Scientist: The target is the ATPase subunit of an ABC nitrate/sulfonate/bicarbonate family transporter from Thermoproteaceae: MGQRSLVMPLDSRLTDVIGLIDTILNDFGGKADIYAVAQHMDADLDDIIPNLNAAIYLGFLKVINGDVVVTELGIKFLNSKIPERRRMLRELISNIEPFKTAIEIGKDEPFPLEKLIMALVNKGYSEFKAPGIRDLLTILLSEWGAYAGLIKKRGNEYIVT

The starting binder is a nanobody, numbered sequentially rather than by an antibody scheme: EVQLVESGGGLVQPGGSLRLSCAASGFSISTSSMGWFRQAPGQEREFVAAISWSGGSTDYSDSAEGRFTISRDNAKNTVYLQMNSLKPEDTGVYFCARLYQLGGGLLALVWGQGTQVTVSS

A model of the two together, with the target as the first chain:
């Protein structure tokens, strides 16, 4: 088994992802040249790319012939009320790193961040050796994991819920 | 100002050949994947060919495979599309694009203005 799981872009932000798919759907009719989207949002492309990757990994956006397109799943997510959005995100991120490994190691007990980092590195995800990884992971887990009702922080440990 | 300018299009008979050029300015193609797309009248734009930033990997649409060759010349900051055995179905506006590789496909970050290719007897 050599297949590597997707890794959530470490600098993606949930609110920015939602804003991106909303802009493409409601301001561009659901299909857009990403450069035009960036200009519309008064943002640099480099700032958009991590959120774009996150949206694609979640299945909210896809690339067709060079353009970005909002999927039926993306439309459903935007039209859903908060409880359904939480359920959708929980299911979608559970198969994406670091959340997949967090679920595995946190199944029966709380874990410190270092245990998650070590587990990911041992699986071959070398990006989790990077300087500053603890700060990035803390934000990612607390924003995405908490919103999805998947992970919460208690002191210096994380609990899969 | 980031720009892509295509040239080399024109009128050609079926079975003929054309070589398209794409001159980039405002960035170096040596760090970017590059590609060609085309759009026939009344149709959606479609992928034709891509070449990785290193030149070590190329990809082609089913209709282009075996007939078209994408290449790059980093010293001239230019990408080429050699089109052989042209068919009327190849008629359209050909666009060069600066590409970004994503897990689900090739996103165009920058589009050129396009060059018209017409294949008819």
């Amino acid at each position: 088994m050599g297949q590597r799981s997707l890794v959530m872009p470490l600098d993606s932000r949930l609110t920015d992802v939602i804003g991106l798919i909303d802009t493409i759907l409601n301001d561009f009719g659901g299909k857009a040249d990403i450069y035009a989207v960036a200009q519309h949002m008064d943002a640099d492309l480099d700032d958009i790319i991590p959120n774009l990757n996150a949206a694609i990994y979640l299945g909210f956006l896809k690339v067709i012939n060079g353009d970005v397109v909002v999927t039926e799943l993306g439309i459903k997510f935007l039209n859903s009320k908060i409880p359904e959005r939480r359920r959708m995100l929980r299911e979608l991120i559970s198969n994406i790193e670091p959340f997949k490994t967090a679920i595995e190691i946190g199944k029966d007990e709380p874990f410190p961040l270092e245990k998650l980092i070590m587990a990911l590195v041992n699986k071959g995800y070398s990006e989790f050796k990077a300087p500053g990884i603890r700060d990035l992971l803390t934000i990612l887990l607390s924003e995405w994991g908490a919103y999805a009702g998947l992970i919460k922080k208690r002191g210096n440990e994380y609990i899969v819920t | 100002e980031v720009q892509l300018v295509e040239s080399g299009g024109g009128l050609v008979q079926p079975g003929g050949s054309l070589r398209l050029s794409c001159a980039a300015s405002g960035f170096s193609i040596s760090t970017s994947s590059m590609g060609w797309f085309r759009q026939a009248p009344g149709q959606e734009r479609e992928f034709v060919a891509a070449i990785s930033w290193s030149g070590g990997s190329t990809d082609y649409s089913d209709s282009a495979e075996g007939r078209f060759t994408i290449s790059r010349d980093n010293a001239k900051n230019t990408v080429y599309l050699q089109m052989n055995s042209l068919k009327p179905e190849d008629t359209g506006v050909y666009f060069c694009a600066r590409l970004y590789q994503l897990g689900g496909g090739l996103l165009a970050l920058v589009w050129g203005q396009g060059t018209q290719v017409t294949v008819s007897s």

How does it sit?

Colleague: All the structures and binding effects here are computed, not measured. The nanobody's CDR3 loop covers a hydrophobic patch: Tyr100 meets target Ile49, Leu102 meets Leu52 and Ile56, Leu107 meets Ile34 and Val63, and Leu109 meets Leu45. Its framework gathers around the target's Asn65–Gly66 loop, while binder Glu44 and Arg45 form salt bridges with target Lys31 and Asp67.

Scientist: What do the binder mutations G105E and A108S do together?

Colleague: Computed binding goes down. Gly105 has no steady contact, but Ala108 lies against target Gly66, their backbones hydrogen bonded. The variant cannot be placed reliably, and neither mutation can be singled out.

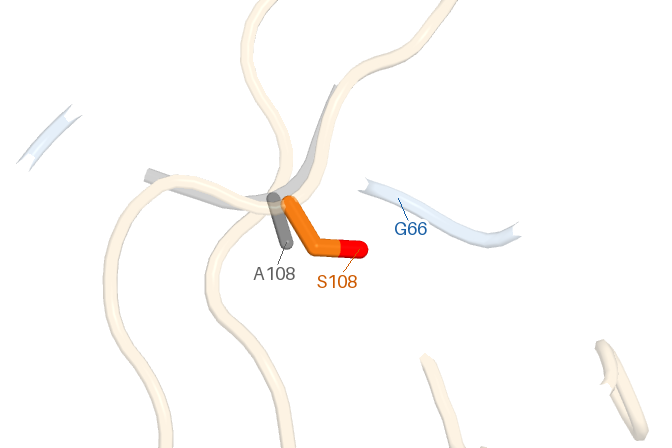
A108S is overlaid on the earlier pose, with the old side chain gray, the new one orange and target Gly66 blue. The close-ups each come from a single predicted structure, whose polar contacts are dashed; the text follows the consensus of the predictions, so the two can differ.

Scientist: What about L106T?

Colleague: It is expected to hurt. Leu106 only grazes target Val63 and Gly66, and the threonine design has no dependable pose, so the contacts don't explain the loss.

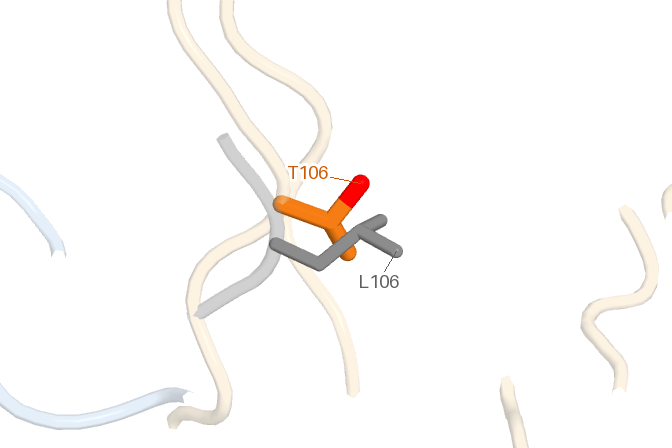
L106T is shown with no target residue close enough to draw.

Scientist: And L107N with L109E?

Colleague: That is a predicted loss. The two leucines cover target Ile34, Val63 and Leu45. The new arrangement is uncertain, but an amide and a carboxylate would plausibly pay to shed water against those nonpolar side chains.

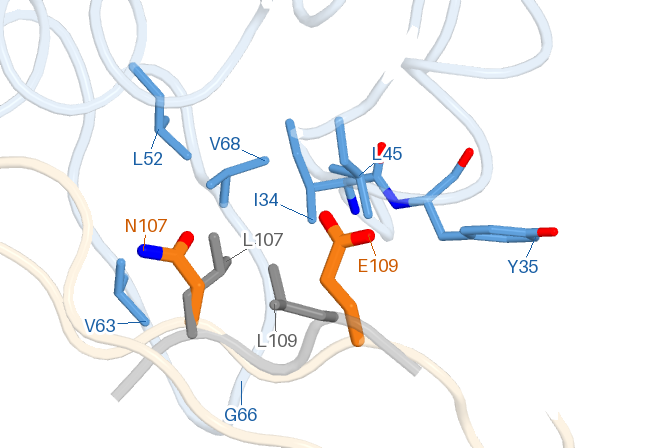
L107N and L109E are overlaid on the earlier pose near target Ile34, Tyr35, Leu45 and Val63.

Scientist: How do L102I, L106Y and L107F fare?

Colleague: Predicted affinity is much lower, so the starting design remains the current lead. Leu102 and Leu107 sit against target residues including Ile56 and Val63, with Leu106 at the margin. The replacements add bulk or shift branching, and leave the pose unresolved. Hydrophobicity alone seems insufficient.

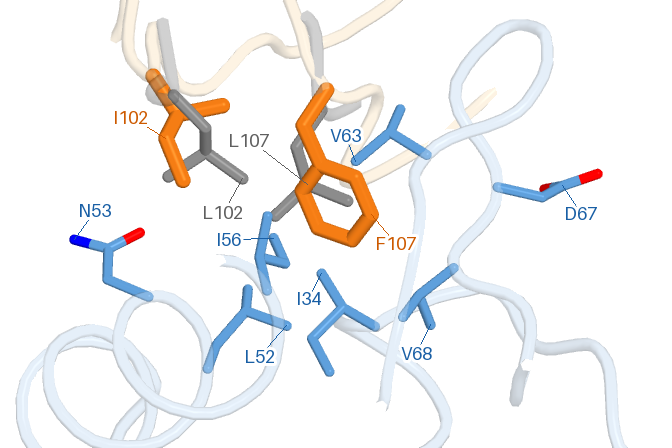
L102I and L107F appear with target Ile34, Leu52, Ile56 and Val63.

Scientist: What happens with G103M, G105E and L106H?

Colleague: Computed binding goes up, and this design becomes the current lead. Neither glycine has a steady partner, whereas Met103 reaches target Leu6 and Tyr57, and Glu105 rests on Val63. His106 turns a glancing contact into a backbone hydrogen bond with target Gly66. Binder Leu102 and Leu107 also pick up target Asn53 and Asp67, respectively. Flexible methionine probably suits the nonpolar surface it reaches, though the three mutations share the credit.

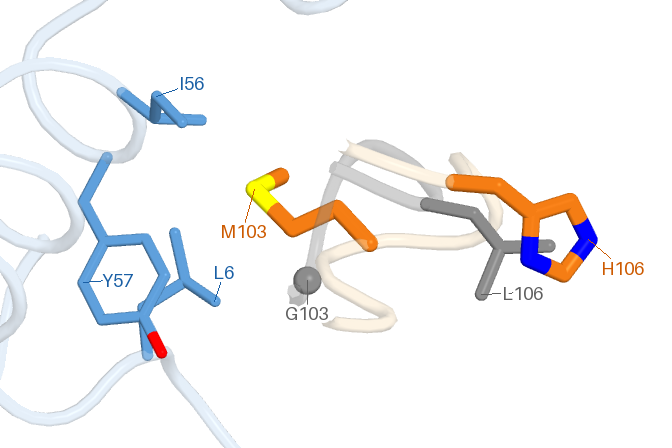
G103M and L106H are shown with target Leu6, Ile56 and Tyr57.

Scientist: What does H106L do on its own?

Colleague: It is predicted to destabilize the complex greatly. The backbone bond to target Gly66 disappears, and leucine merely brushes Val63 and Gly66. Since that bond uses main-chain atoms, histidine may act indirectly, through the shape of the loop.

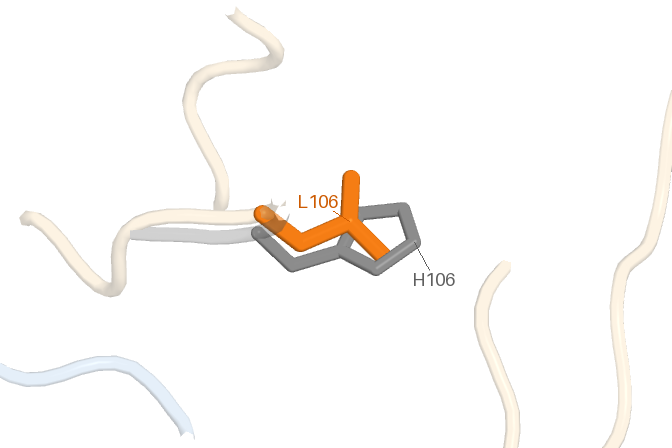
H106L appears without any target residue near enough to include.

Scientist: And L107Y?

Colleague: Computed binding drops sharply. In the current lead, Leu107 nestles among target Ile34, Val63, Asp67 and Val68. No trustworthy pose emerges with tyrosine, perhaps because this version of the loop cannot accommodate the ring.

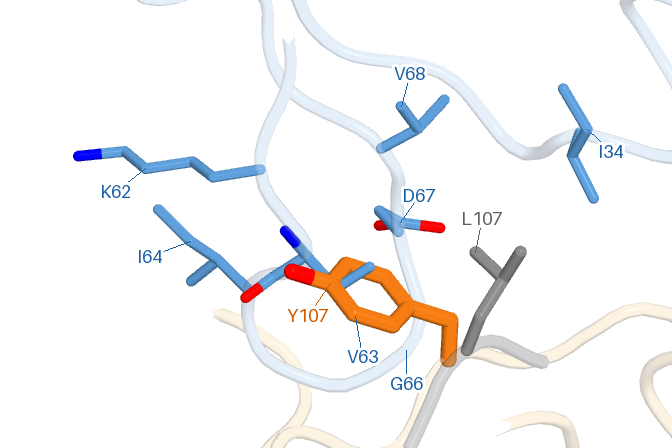
L107Y is laid onto the earlier pose beside target Ile34, Val63, Asp67 and Val68.

Scientist: How about a smaller side chain, with L107T?

Colleague: That brings a large predicted loss too. Threonine is shorter and more polar than leucine, so it probably cannot span target Ile34, Val63 and Val68, although its placement is uncertain.

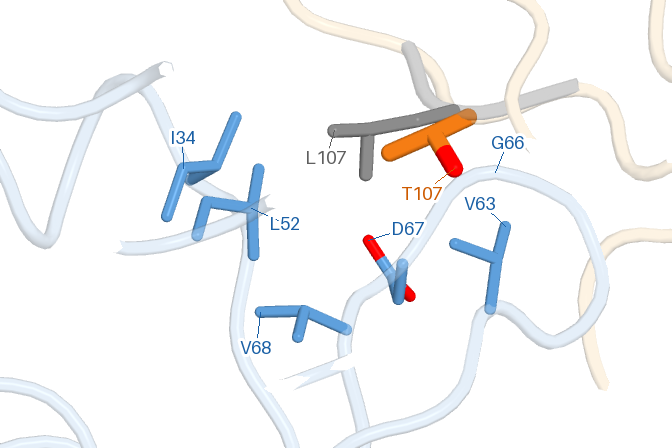
L107T is laid onto the earlier pose near target Ile34, Leu52, Val63 and Val68.

Scientist: What of H106N with L107H?

Colleague: They are expected to hurt badly. The pair puts both the backbone bond to target Gly66 and leucine's hydrophobic packing at risk. Without a reliable structure, which matters more remains open.

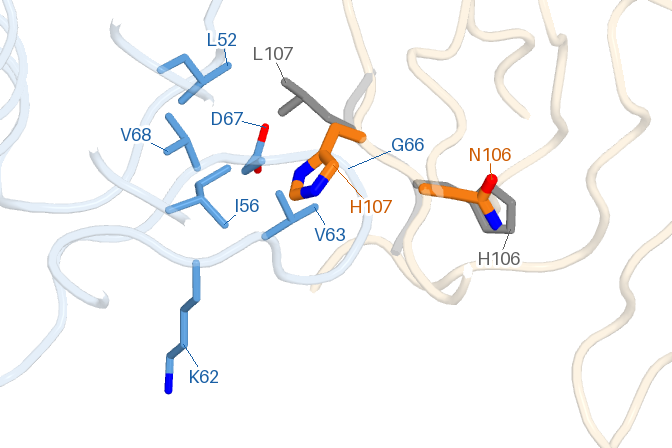
H106N and L107H are overlaid on the earlier pose with target Val63, Gly66, Asp67 and Val68.

Scientist: Suppose the mutations are L99I, M103G and E105G.

Colleague: Predicted affinity is lower. Position 99 has no steady contact either way. Gly103 gives up target Leu6 and Tyr57 and only skims Ile56, while Gly105 hardly reaches Val63. Binder Leu102 gains target Leu52, but that apparently fails to repay the lost packing.

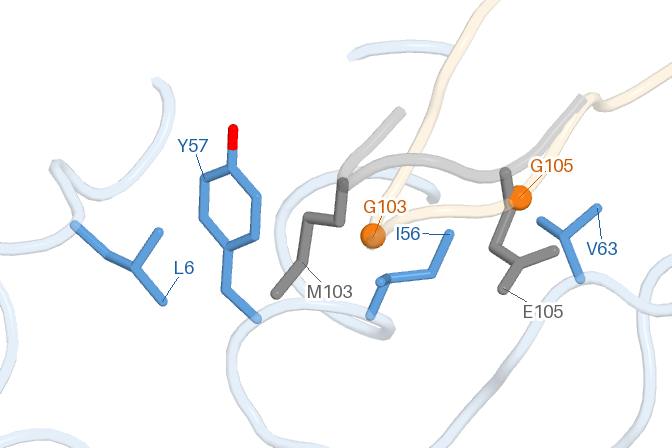
M103G and E105G appear with target Leu6, Ile56, Tyr57 and Val63.

Scientist: What do Y100H and L102T do?

Colleague: They are predicted to stabilize the complex, and both join the current lead. Tyr100 touches target Ile49 and hydrogen bonds to Asn53, and the smaller histidine keeps that bond. Leu102 lies against target Asn53, Ile56 and Tyr57, whereas threonine offers Asn53 a hydrogen bond. Binder Met103 also gains target Ile56, and binder Leu107 gains Leu52. Compact polar residues may suit the asparagine's amide while letting their neighbours settle closer.

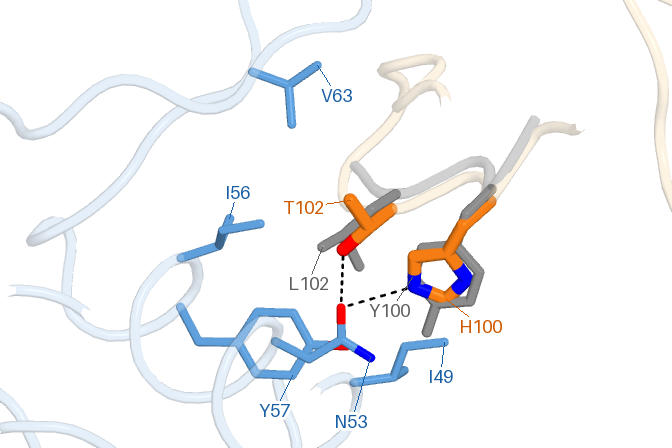
Y100H and L102T are shown with target Ile49, Asn53, Ile56 and Tyr57.

Scientist: And M103Y with V110M?

Colleague: Computed binding goes down. Tyr103 meets the same target residues as methionine, Leu6, Ile56 and Tyr57, but Met110 loses valine's contact with target Tyr35. Binder His100 gains target Ile49. Losing Tyr35 is a plausible cause, though a poorer fit at 103 cannot be excluded.

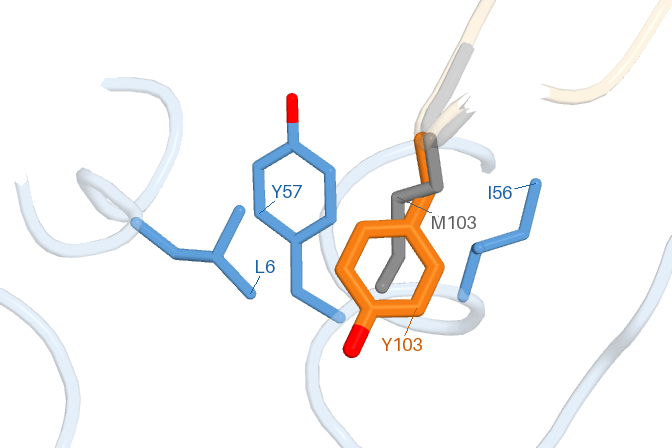
M103Y appears beside target Leu6, Ile56 and Tyr57.

Scientist: What does L107Y do in the current lead?

Colleague: Here predicted affinity is higher, and the mutation is carried forward. Tyrosine leaves target Ile34 and Asp67, keeps Leu52 and Val63, adds Ile56 and Val68, and hydrogen bonds to Asn53. A ring tipped with a hydroxyl fits that mixed surface. Elsewhere, binder Val2 engages target Tyr35, and binder Glu44 trades its Lys31 salt bridge for a hydrogen bond to Asn65. Binder Thr102 loses its bond to Asn53, and Ala108 its packing against Gly66. The same mutation is a large predicted loss before Y100H and L102T, so those smaller residues may make room for it.

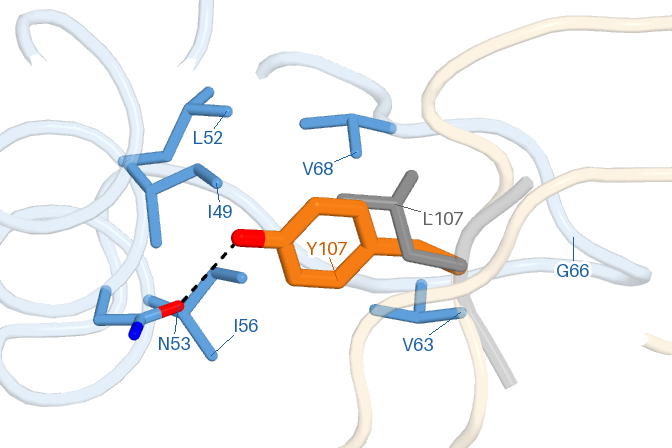
L107Y is shown among target Leu52, Asn53, Ile56, Val63 and Val68.

Scientist: How does A108S fare alone?

Colleague: It is expected to hurt considerably. Ala108 pairs its backbone with target Gly66. Serine could make the same bond, but this design has no convincing pose. The added hydroxyl may be awkward at such close quarters in this loop.

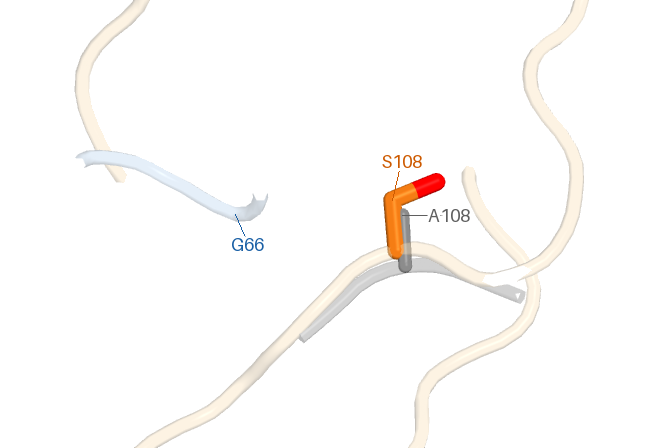
A108S is overlaid on the earlier pose next to target Gly66.

Scientist: And A108S together with H100Y and Y107L?

Colleague: That is a predicted loss, though a milder one. Leu107 returns to target Ile34, Val63 and Asp67, without tyrosine's bond to Asn53. Binder Tyr100 and Thr102 both bond to that asparagine, and binder Trp111 gains Asp33, but the Val2 contacts with target Tyr35 and the Glu44 bond to Asn65 vanish. Ser108 keeps the backbone bond and sits against target Gly66, so its cost seems to depend on its neighbours.

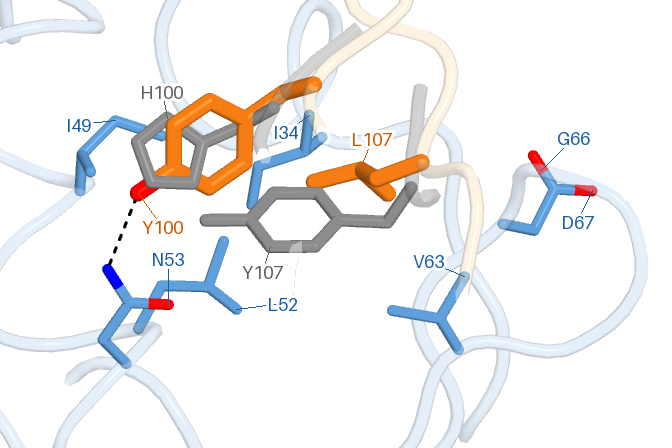
H100Y and Y107L appear with target Ile34, Ile49, Asn53, Val63 and Asp67.

Scientist: What about H100Y by itself?

Colleague: Computed binding falls steeply. His100 touches target Ile49 and bonds to Asn53, while the tyrosine design cannot be placed with confidence. Tyr100 is accommodated alongside Leu107, yet fares poorly alongside Tyr107. The two binder tyrosines may compete for space around target Asn53.

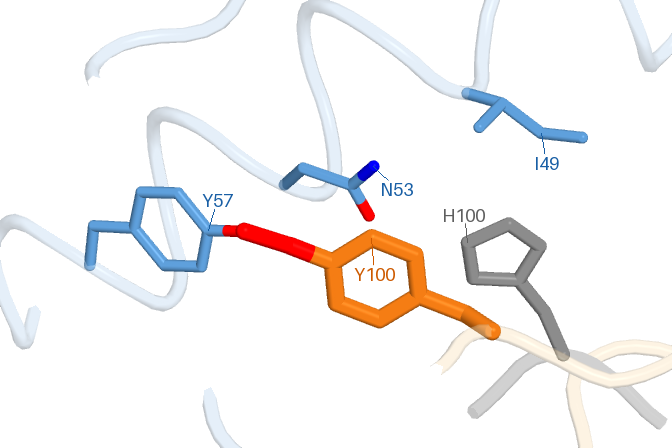
H100Y is shown with target Ile49, Asn53 and Tyr57.

Scientist: And H100Y combined with M103G and H106L?

Colleague: Predicted affinity is far lower, and the pose is again unclear. This design pairs the two tyrosines and removes the methionine that covers target Leu6, Ile56 and Tyr57. His106 only brushes target Val63 and Gly66 in the current lead, so its share is hard to judge.

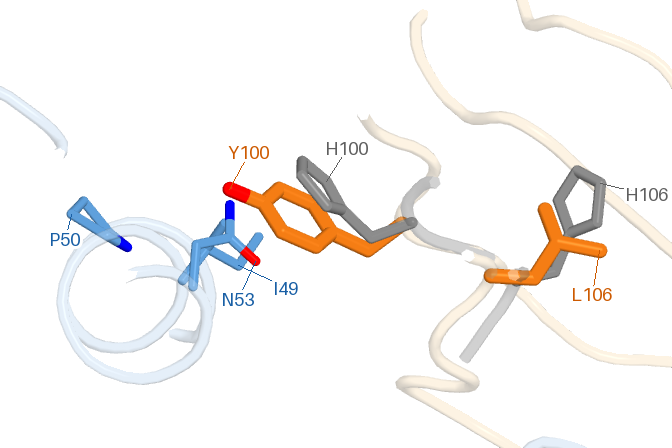
H100Y and H106L are laid onto the earlier pose with target Ile49, Pro50 and Asn53.

Scientist: Which design comes out best overall?

Colleague: The one carrying Y100H, L102T, G103M, G105E, L106H and L107Y. Its interface is modelled confidently, and its predicted affinity is far higher than the starting design's: EVQLVESGGGLVQPGGSLRLSCAASGFSISTSSMGWFRQAPGQEREFVAAISWSGGSTDYSDSAEGRFTISRDNAKNTVYLQMNSLKPEDTGVYFCARLHQTMGEHYALVWGQGTQVTVSS

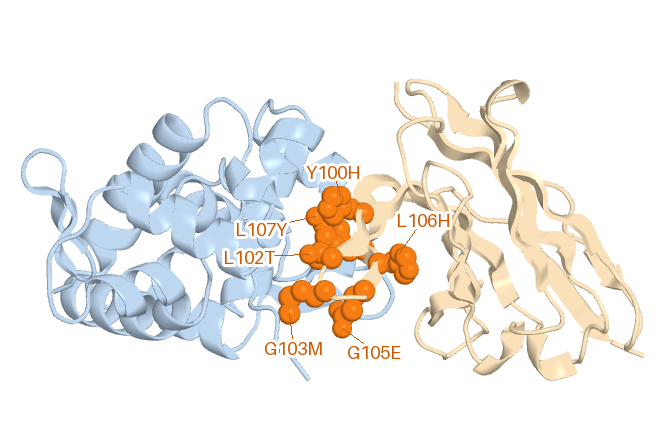
The whole final complex shows the target in pale blue and the binder in pale orange, with side chains that differ from the start as orange spheres.

Scientist: So what does this target want from a binder?

Colleague: The predictions favor a CDR3 that covers the hydrophobic patch while giving target Asn53 hydrogen-bond partners. Binder Tyr107 does both, provided the compact His100 accompanies it. Small, polar Thr102 bonds to target Tyr57 in the final complex, and flexible Met103 covers Leu6, Ile56 and Tyr57. Glu105 rests on target Val63, and histidine is preferred to leucine at 106 where they are compared directly.

Little Ala108 holds the backbone bond to target Gly66, while the nonpolar Leu109 and Val110 engage target Ile49 and Tyr35, helped at Tyr35 by Val2. Framework Phe37, Glu44, Arg45 and Trp111 surround target Asn65 to Asp67 with aromatic packing and polar bonds.

The predictions disfavor tyrosines at both 100 and 107, smaller polar residues at 107, and serine at 108. Returning 103 to glycine, or placing glutamate at 109 or methionine at 110, also looks unfavorable, though those mutations appear only in combinations.